# A nanobody against 5-hydroxyisourate hydrolase

A glutamine stands on a loop of 5-hydroxyisourate hydrolase, its side-chain amide able both to donate and to accept hydrogen bonds. Nearby lie strands bearing leucines and loops bearing tyrosines. This mixed surface is the site for a 120-residue nanobody, mutated here in successive trials, each compared with the best design so far, the parent. Every structure and every outcome described is a computational prediction, not a measurement.

Target: MKKTASLLMLTTLAFAPAAFSAPAGTLSVHILDQQTGMPPSDVTVTLEKQQQDKWTPIASGKTDHDGRIKSLYPEDQDMQPGVYKVAFKTADYFHGKKLDSFFPEIPVLFTVTRTNEKLHIPLLLSQYGYSTYKGS

Starting nanobody: QVQLQESGGGLVQAGGSLRLSCAASGSIIHILGADWDRQAPGKQRELVATIFSTGGIYYADSVKGRFTISRDNAKNTVYLQMNSLKPEDTAVYYCNAVLDTEEHGMKKYWGQGTQVTVSS

Predicted starting complex, target first:
């Protein structure tokens, strides 16, 4: 009377340490009016991600009294690599000053290459033009 | 500390030329954009020309075709070449620039002004 013992399969569970990125303020923007040197407040800025040939809404914010949005990407989410578009809704700013605006909005496309890459997008704005660049 | 300094002003006969310079100094990374403004005695300050970091340029109608704005990023300097000068161009000329700075990021700075006098 002897029952055959079942072979116990030992699975080794490899624990890789989790490399957490703590996403807080991974995308910021700043607007400055080149002519006045004053930062526009209450300017709407939208963020979209390109997914399968479409633009998916991610976030929207308004600039503060310094013309900034310090954290446009949701702070509780990882910002994944991909192609993104910010759109600065600047026309109402100029119309509030009783000035014409050539640009109805200013879209800026940029590439994110690493998860939670810290990014800053400045916009130097005038009635007649604008400039932007990868900020620090 | 970050400063702008204009130079190149002076007295010139009508039809003549001057080149104004605006040098940025201090802990700056580069020039993002610049304006030249002017103010004649008893008149309001007016925009003359604008240059953006992308190379886009604007001129006021009163100077279009006669004035040229340019920049030299290696020298952190903006220029205003003024040709075919008229007595009506007599003013204090101010350089204003938005600089990317190490301490403050994007910030606008104003120069002290340089006198341009165009005689008949």
């Amino acid at each position: 009377m002897k029952k055959t013992a079942s072979l116990l399969m030992l699975t080794t569970l490899a624990f890789a340490p989790a490399a957490f990125s703590a996403p807080a303020g991974t995308l910021s923007v700043h607007i400055l009016d080149q002519q006045t040197g004053m930062p526009p407040s209450d300017v709407t800025v939208t963020l979209e991600k390109q997914q399968q040939d479409k633009w998916t809404p991610i976030a929207s914010g308004k600039t503060d009294h310094d013309g900034r949005i310090k954290s446009l990407y949701p702070e509780d989410q990882d910002m994944q690599p991909g192609v993104y578009k910010v759109a600065f809704k600047t026309a109402d700013y100029f119309h509030g000053k009783k000035l014409d605006s050539f640009f109805p909005e200013i879209p800026v496309l940029f590439t994110v290459t690493r998860t939670n890459e810290k990014l800053h997008i400045p916009l130097l704005l005038s009635q007649y033009g604008y400039s932007t660049y990868k900020g620090s | 500390q970050v400063q702008l300094q204009e130079s190149g002003g002076g007295l010139v006969q009508a039809g003549g030329s001057l080149r104004l310079s605006c040098a940025a100094s201090g802990s700056i990374i580069h020039i993002l954009g610049a304006d030249w403004d002017r103010q004649a005695p008893g008149k309001q300050r007016e925009l003359v020309a604008t240059i953006f970091s992308t190379g886009g340029i604007y001129y006021a109608d009163s100077v279009k075709g006669r004035f040229t704005i340019s920049r030299d990023n290696a020298k952190n300097t903006v220029y205003l070449q003024m040709n075919s000068l008229k007595p009506e161009d007599t003013a204090v000329y101010y350089c204003n620039a938005v600089l990317d700075t190490e301490e403050h990021g994007m910030k606008k700075y104003w120069g002290q002004g340089t006198q341009v006098t165009v005689s008949s």

Numbering runs sequentially along each chain and follows no antibody scheme. The glutamine is the target's Gln34, which at the start forms a hydrogen bond with Asp35 in the nanobody's CDR1. CDR2 lies against the target from Ser126 to Ser131, while CDR3 covers target Leu32 and Leu124. All mutations are in the nanobody.

## Trial 1: F52L and Y58F

Together, F52L and Y58F outperform the starting design in silico. In CDR2, Leu52 keeps the phenylalanine's contact with target Gly129 but gives up Gln34 and Ser126. Phe58 packs against target Tyr128 as the tyrosine did, suggesting that the hydroxyl is dispensable. Elsewhere, nanobody Asp35 gains a hydrogen bond to target Gln35, and framework Leu47 reaches target Tyr128. The pair, whose effects cannot be separated, is carried forward.

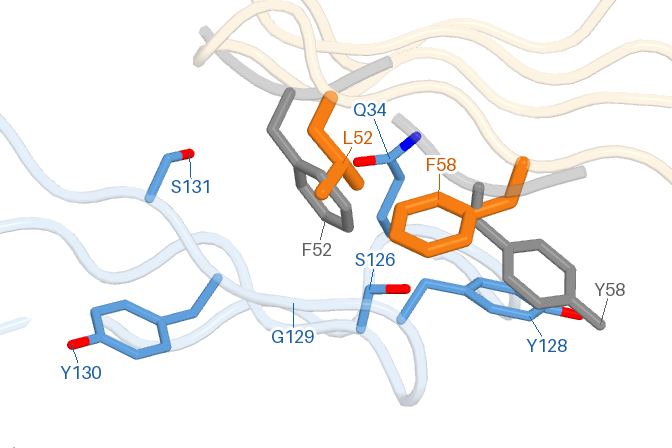
F52L and Y58F near target Gln34, Tyr128 and Gly129, with old side chains in gray, new ones in orange and target residues in blue. The close-ups each come from a single predicted structure, whose polar contacts are dashed; a bond that most other predictions lack is treated as absent in the text.

## Trial 2: A34Y

A34Y ranks lower than the parent. Alanine and tyrosine at this CDR1 position both merely graze target Gln34. Nanobody Met106 adds a contact with target Ile31, but the neighboring Asp35 loses its hydrogen bond to target Gln35, and nanobody Lys108 stops packing against target Gln34. The large ring may disturb these polar contacts, and the alanine stays.

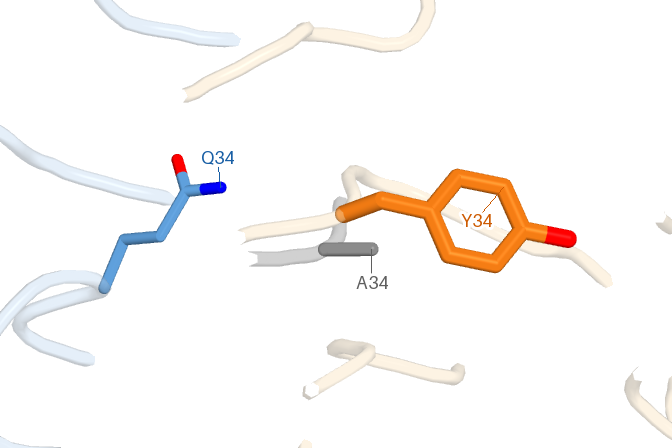
A34Y beside target Gln34.

## Trial 3: M106S

With M106S, the design underperforms badly in silico. The parent's Met106, in CDR3, spreads across target His30, Leu32, Pro122, Leu123 and Leu124, whereas the variant cannot be placed with confidence. A long, flexible, nonpolar side chain suits this largely hydrophobic patch, and serine is probably too short and polar to cover it.

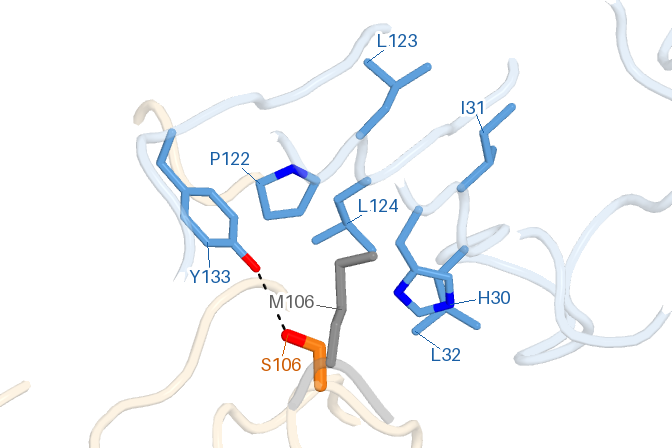
M106S with the target patch around His30, Leu32, Pro122 and Leu124.

## Trial 4: I51Q and S53R

I51Q with S53R ranks higher. Nanobody position 51 bonds to target Gln34 through its backbone both before and after. Ser53 only brushed target Ser131, but the longer Arg53 packs against Ser131 and Tyr133 and forms a hydrogen bond with the backbone of target Thr132. That reach is a plausible explanation, though neither mutation is tested alone. Both enter the parent.

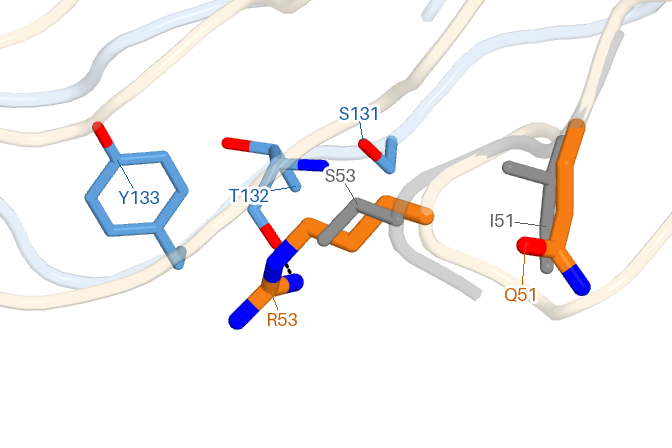
S53R and I51Q, shown with target Ser131, Thr132 and Tyr133.

## Trial 5: V98F

V98F falls far below the parent in rank. Val98, in CDR3, nestles against target Leu32, Gln34 and Leu124, and with phenylalanine there, no reliable binding mode is predicted. The space seems fitted to a compact side chain and too tight for an aromatic ring.

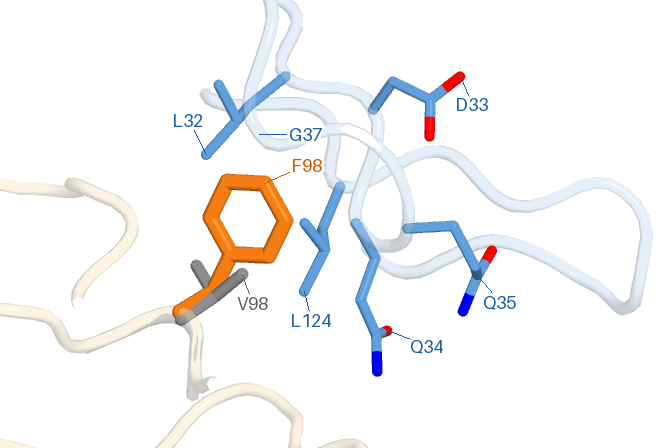
The V98F variant laid onto the parent's pose, among target Leu32, Gln34 and Leu124.

## Trial 6: L52G and F58P

The combination of L52G and F58P underperforms by a wide margin in silico. Gly52 loses target Gly129 and scarcely meets Gln34, while Pro58 makes no lasting contact in place of the ring on target Tyr128. The nanobody shifts, and its Asp35 and Leu47 lose their hold on target Gln34, Gln35 and Tyr128. New hydrogen bonds, from nanobody Asp100 to target Tyr133 and from the backbone of nanobody His104 to target Arg68, do not compensate. Both mutations remove nonpolar surface, and both could distort the backbone.

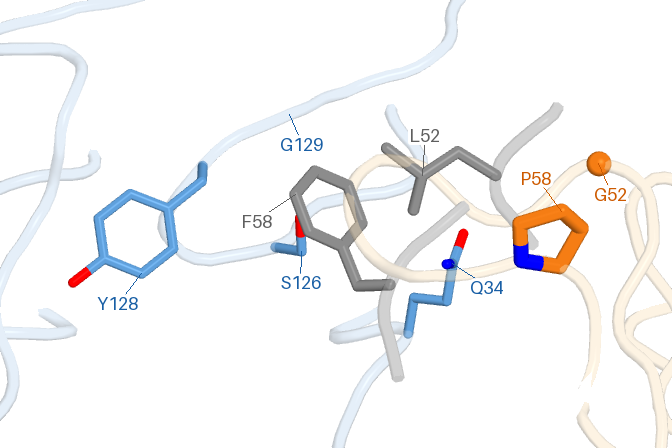
L52G and F58P near target Gln34, Tyr128 and Gly129.

## Trial 7: I31F and Q51E

I31F and Q51E jointly outperform the parent in silico. CDR1 position 31 has no persistent target contact as either residue, and Glu51 simply keeps the backbone bond to target Gln34. The gains appear at target Tyr133, which now packs against nanobody His30 and forms a hydrogen bond with nanobody Asp100. The mutated residues' own contacts do not explain this, so the effect may be indirect. This variant becomes the parent.

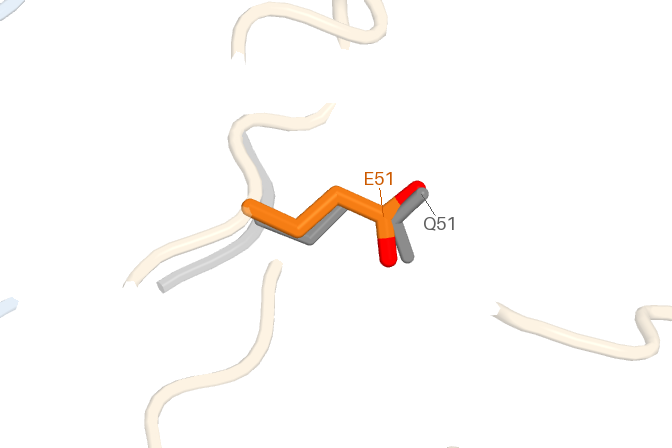
Q51E, with no target residue close enough to be drawn.

## Trial 8: F58E and V98L

Pairing F58E with V98L gives a much lower rank. Glu58 fails to hold target Tyr128, and Leu98 keeps target Leu32 and Leu124 but loses Gln34. As the nanobody moves, its Asp35 and Thr50 lose their hydrogen bonds to target Gln34, and its Leu47 leaves target Tyr128. A carboxylate is a poor substitute for a packing ring, and leucine may crowd the valine's space. Either could be responsible.

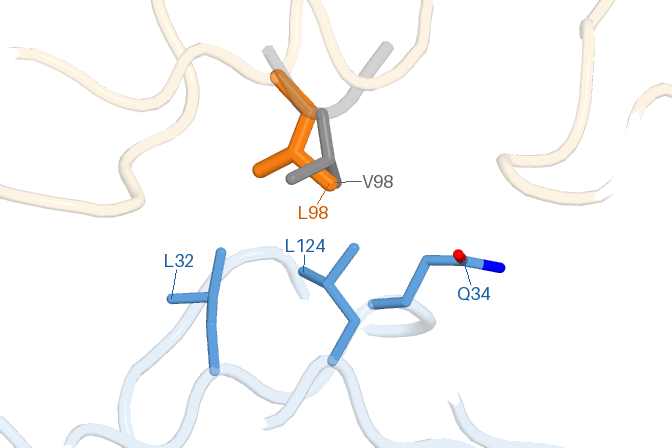
V98L against target Leu32, Gln34 and Leu124.

## Trial 9: F58I and K108H

F58I plus K108H also ranks far lower. In the parent, Phe58 rests on target Tyr128, while CDR3 Lys108 bonds to the backbone of target Gln34 and Gln35 and packs against Gln34 and Gly37. The variant's placement is too uncertain to interpret. Isoleucine lacks a flat aromatic face, and histidine lacks lysine's reach toward backbone carbonyls, but their separate costs are unknown.

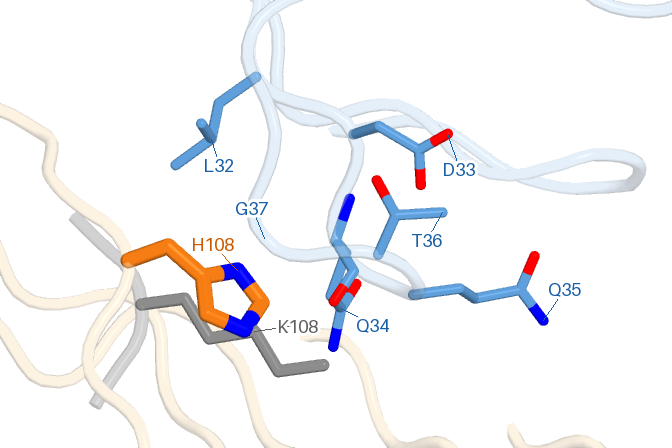
K108H beside the target loop carrying Gln34, Gln35 and Gly37.

## Trial 10: T50S

T50S ranks higher than the parent. Removing a methyl group in CDR2 costs this position its packing on target Tyr128, but the hydroxyl still bonds to target Gln34 and Gln35. Nearby, nanobody Leu52 gains target Gln34, Leu124 and Tyr130, although nanobody Arg53 loosens from target Tyr133 and Lys108 stops packing on target Gln34. The smaller residue may let CDR2 settle more closely, and it is kept.

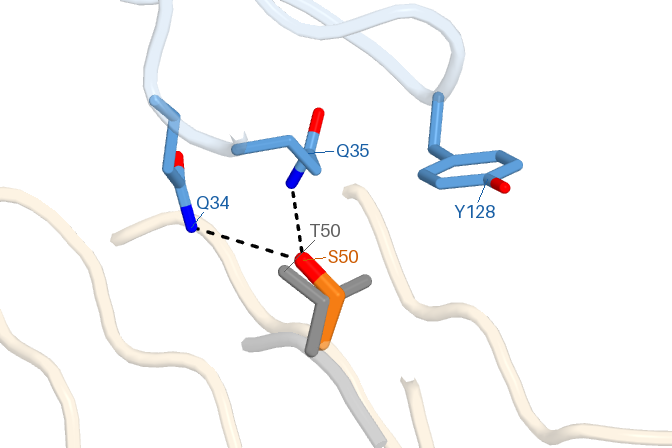
T50S with target Gln34, Gln35 and Tyr128.

## Trial 11: L52S and V98L

In silico, L52S with V98L underperforms severely. The parent's Leu52 and Val98 both pack against target Gln34 and Leu124, with Leu52 also covering target Gly129 and Tyr130, and Val98 target Leu32. No dependable arrangement emerges for the variant. Serine removes hydrophobic bulk at one position as leucine adds it at the other, and either change could spoil the fit.

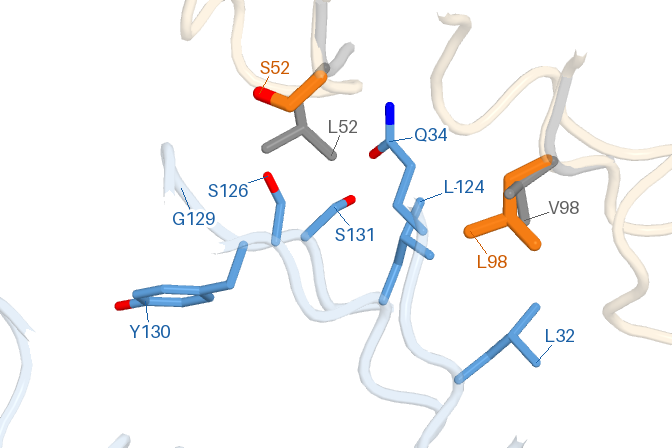
The L52S and V98L variant superposed on the parent's pose, near target Leu32, Gln34, Leu124 and Tyr130.

## Trial 12: R53Y and D100N

R53Y and D100N together rank lower. Arg53 by now only skims target Ser131 and Tyr133, and Tyr53 finds no stable contact. In CDR3, Asn100 still packs on target Tyr133 but lacks the aspartate's hydrogen bond, perhaps because a neutral amide is a weaker acceptor. Nanobody Leu52 also trades target Gln34 for Ser126, and nanobody Met106 loses target Ile31. The parent stands.

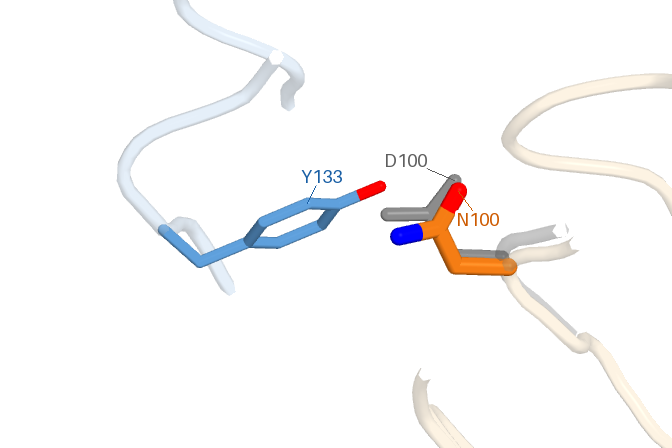
D100N next to target Tyr133.

## Trial 13: E51I and K107E

The variant carrying E51I and K107E underperforms in silico. Restoring isoleucine at position 51 preserves the backbone bond to target Gln34, and CDR3 position 107 makes only glancing contact with target Leu32 whichever charge it bears. The contacts offer no explanation, and neither mutation is adopted.

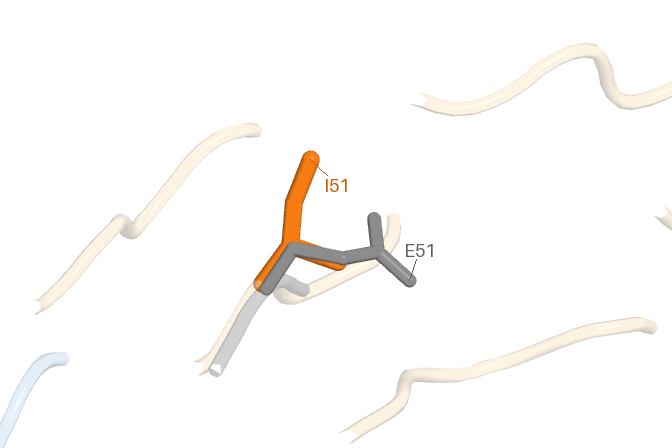
E51I, with no target residue near enough to appear.

## Trial 14: S50I and V98A

A steep drop in rank follows S50I and V98A. Ile50 packs against target Gln34 and Tyr128 but has no hydroxyl to bond with the two glutamines. Ala98 retains only target Leu124. Nanobody Asp35 loses its bonds to target Gln34 and Gln35, and nanobody Leu52 loses Gln34 too, although Arg53 packs again on target Ser131 and Tyr133. The likely cost is a broken polar network, an underfilled hydrophobic space, or both.

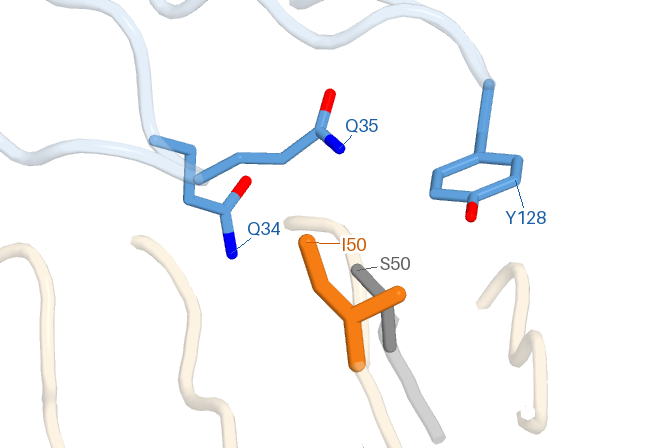
S50I facing target Gln34, Gln35 and Tyr128.

## Trial 15: L52V

L52V ranks about level with the parent. The shorter valine gives up target Gln34 and Leu124, keeps Gly129 and Tyr130, and picks up Ser131. This stretch of the target apparently accepts more than one aliphatic shape. With no clear gain, the leucine remains.

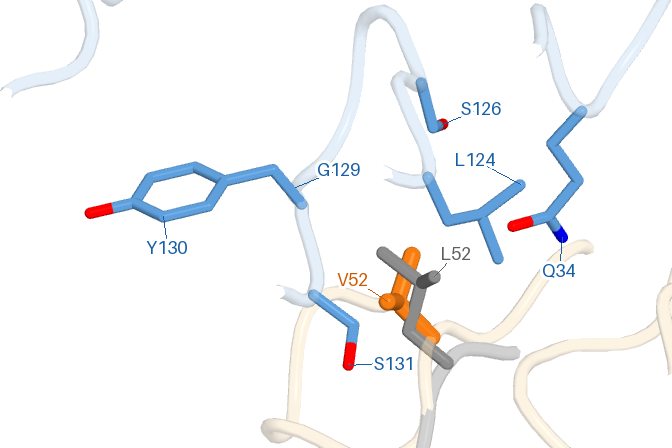
L52V among target Gln34, Leu124, Gly129, Tyr130 and Ser131.

## Trial 16: L52R and T54S

L52R combined with T54S ranks far lower. Of the leucine's partners, Arg52 keeps only target Gln34. Thr54 bonded to the backbone of target Tyr130 and packed on Ser131, whereas Ser54 packs on both and bonds to Ser131 through its own backbone. The backbone of nanobody His104 gains a bond to target Arg68, but nanobody Asp35 and Leu47 lose target Gln34, Gln35 and Tyr128. A long, charged residue probably fits poorly where leucine sat, though T54S may contribute.

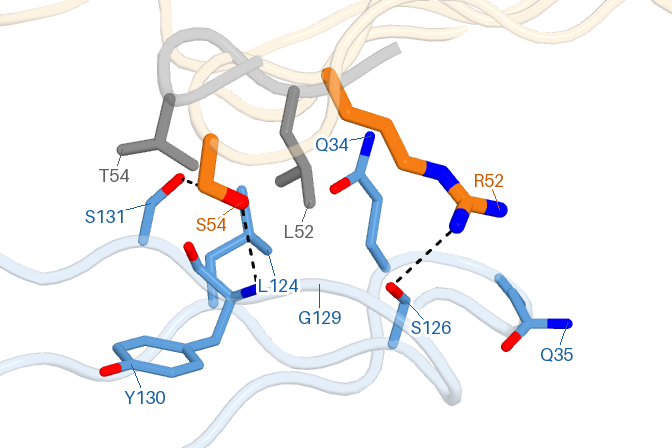
L52R and T54S near target Gln34, Leu124, Tyr130 and Ser131.

## The resulting design

The best design comes from trial 10 and differs from the start by I31F, T50S, I51E, F52L, S53R and Y58F. It far outperforms the starting nanobody in silico, and its interface is predicted with confidence.

Final nanobody: QVQLQESGGGLVQAGGSLRLSCAASGSIIHFLGADWDRQAPGKQRELVASELRTGGIFYADSVKGRFTISRDNAKNTVYLQMNSLKPEDTAVYYCNAVLDTEEHGMKKYWGQGTQVTVSS

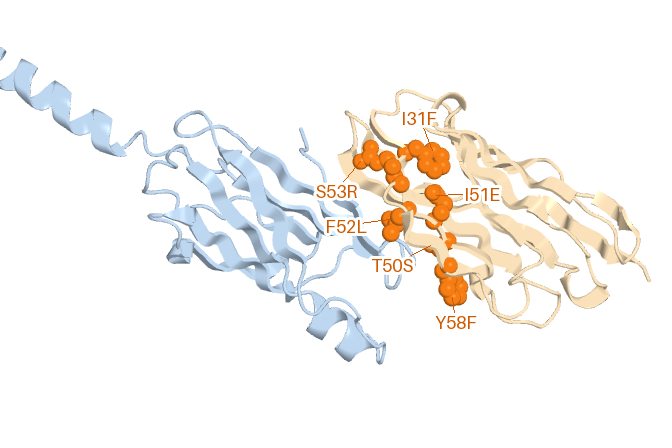
The whole final complex, with the target in pale blue, the nanobody in pale orange and the side chains that differ from the start as orange spheres.

## What the target asks of a binder

Around target Gln34 and Gln35, the predictions favor a close polar network, formed by the nanobody's Asp35, a small hydroxyl-bearing residue at 50 (serine over threonine), the backbone of 51, and Lys108 reaching to the target backbone. Bulk at neighboring nanobody position 34 is disfavored.

Over target Leu32 and Leu124, they favor a long hydrophobic Met106 and a compact Val98. Serine at 106 and phenylalanine at 98 are each very costly alone, while leucine and alanine at 98 fare badly in the pairs tried.

Along target Tyr128 to Tyr133, they favor an aromatic ring at nanobody position 58, supported by Leu47, and leucine or valine at 52. The nanobody's Thr54 bonds to the backbone of target Tyr130, and its His30, Leu32 and Asp100 surround target Tyr133. Nonaromatic residues at 58 and tiny or polar ones at 52 are best avoided, though that evidence comes only from paired mutations. In these predictions, new contacts elsewhere do not make up for losing the hydrogen bonds to the target's two glutamines.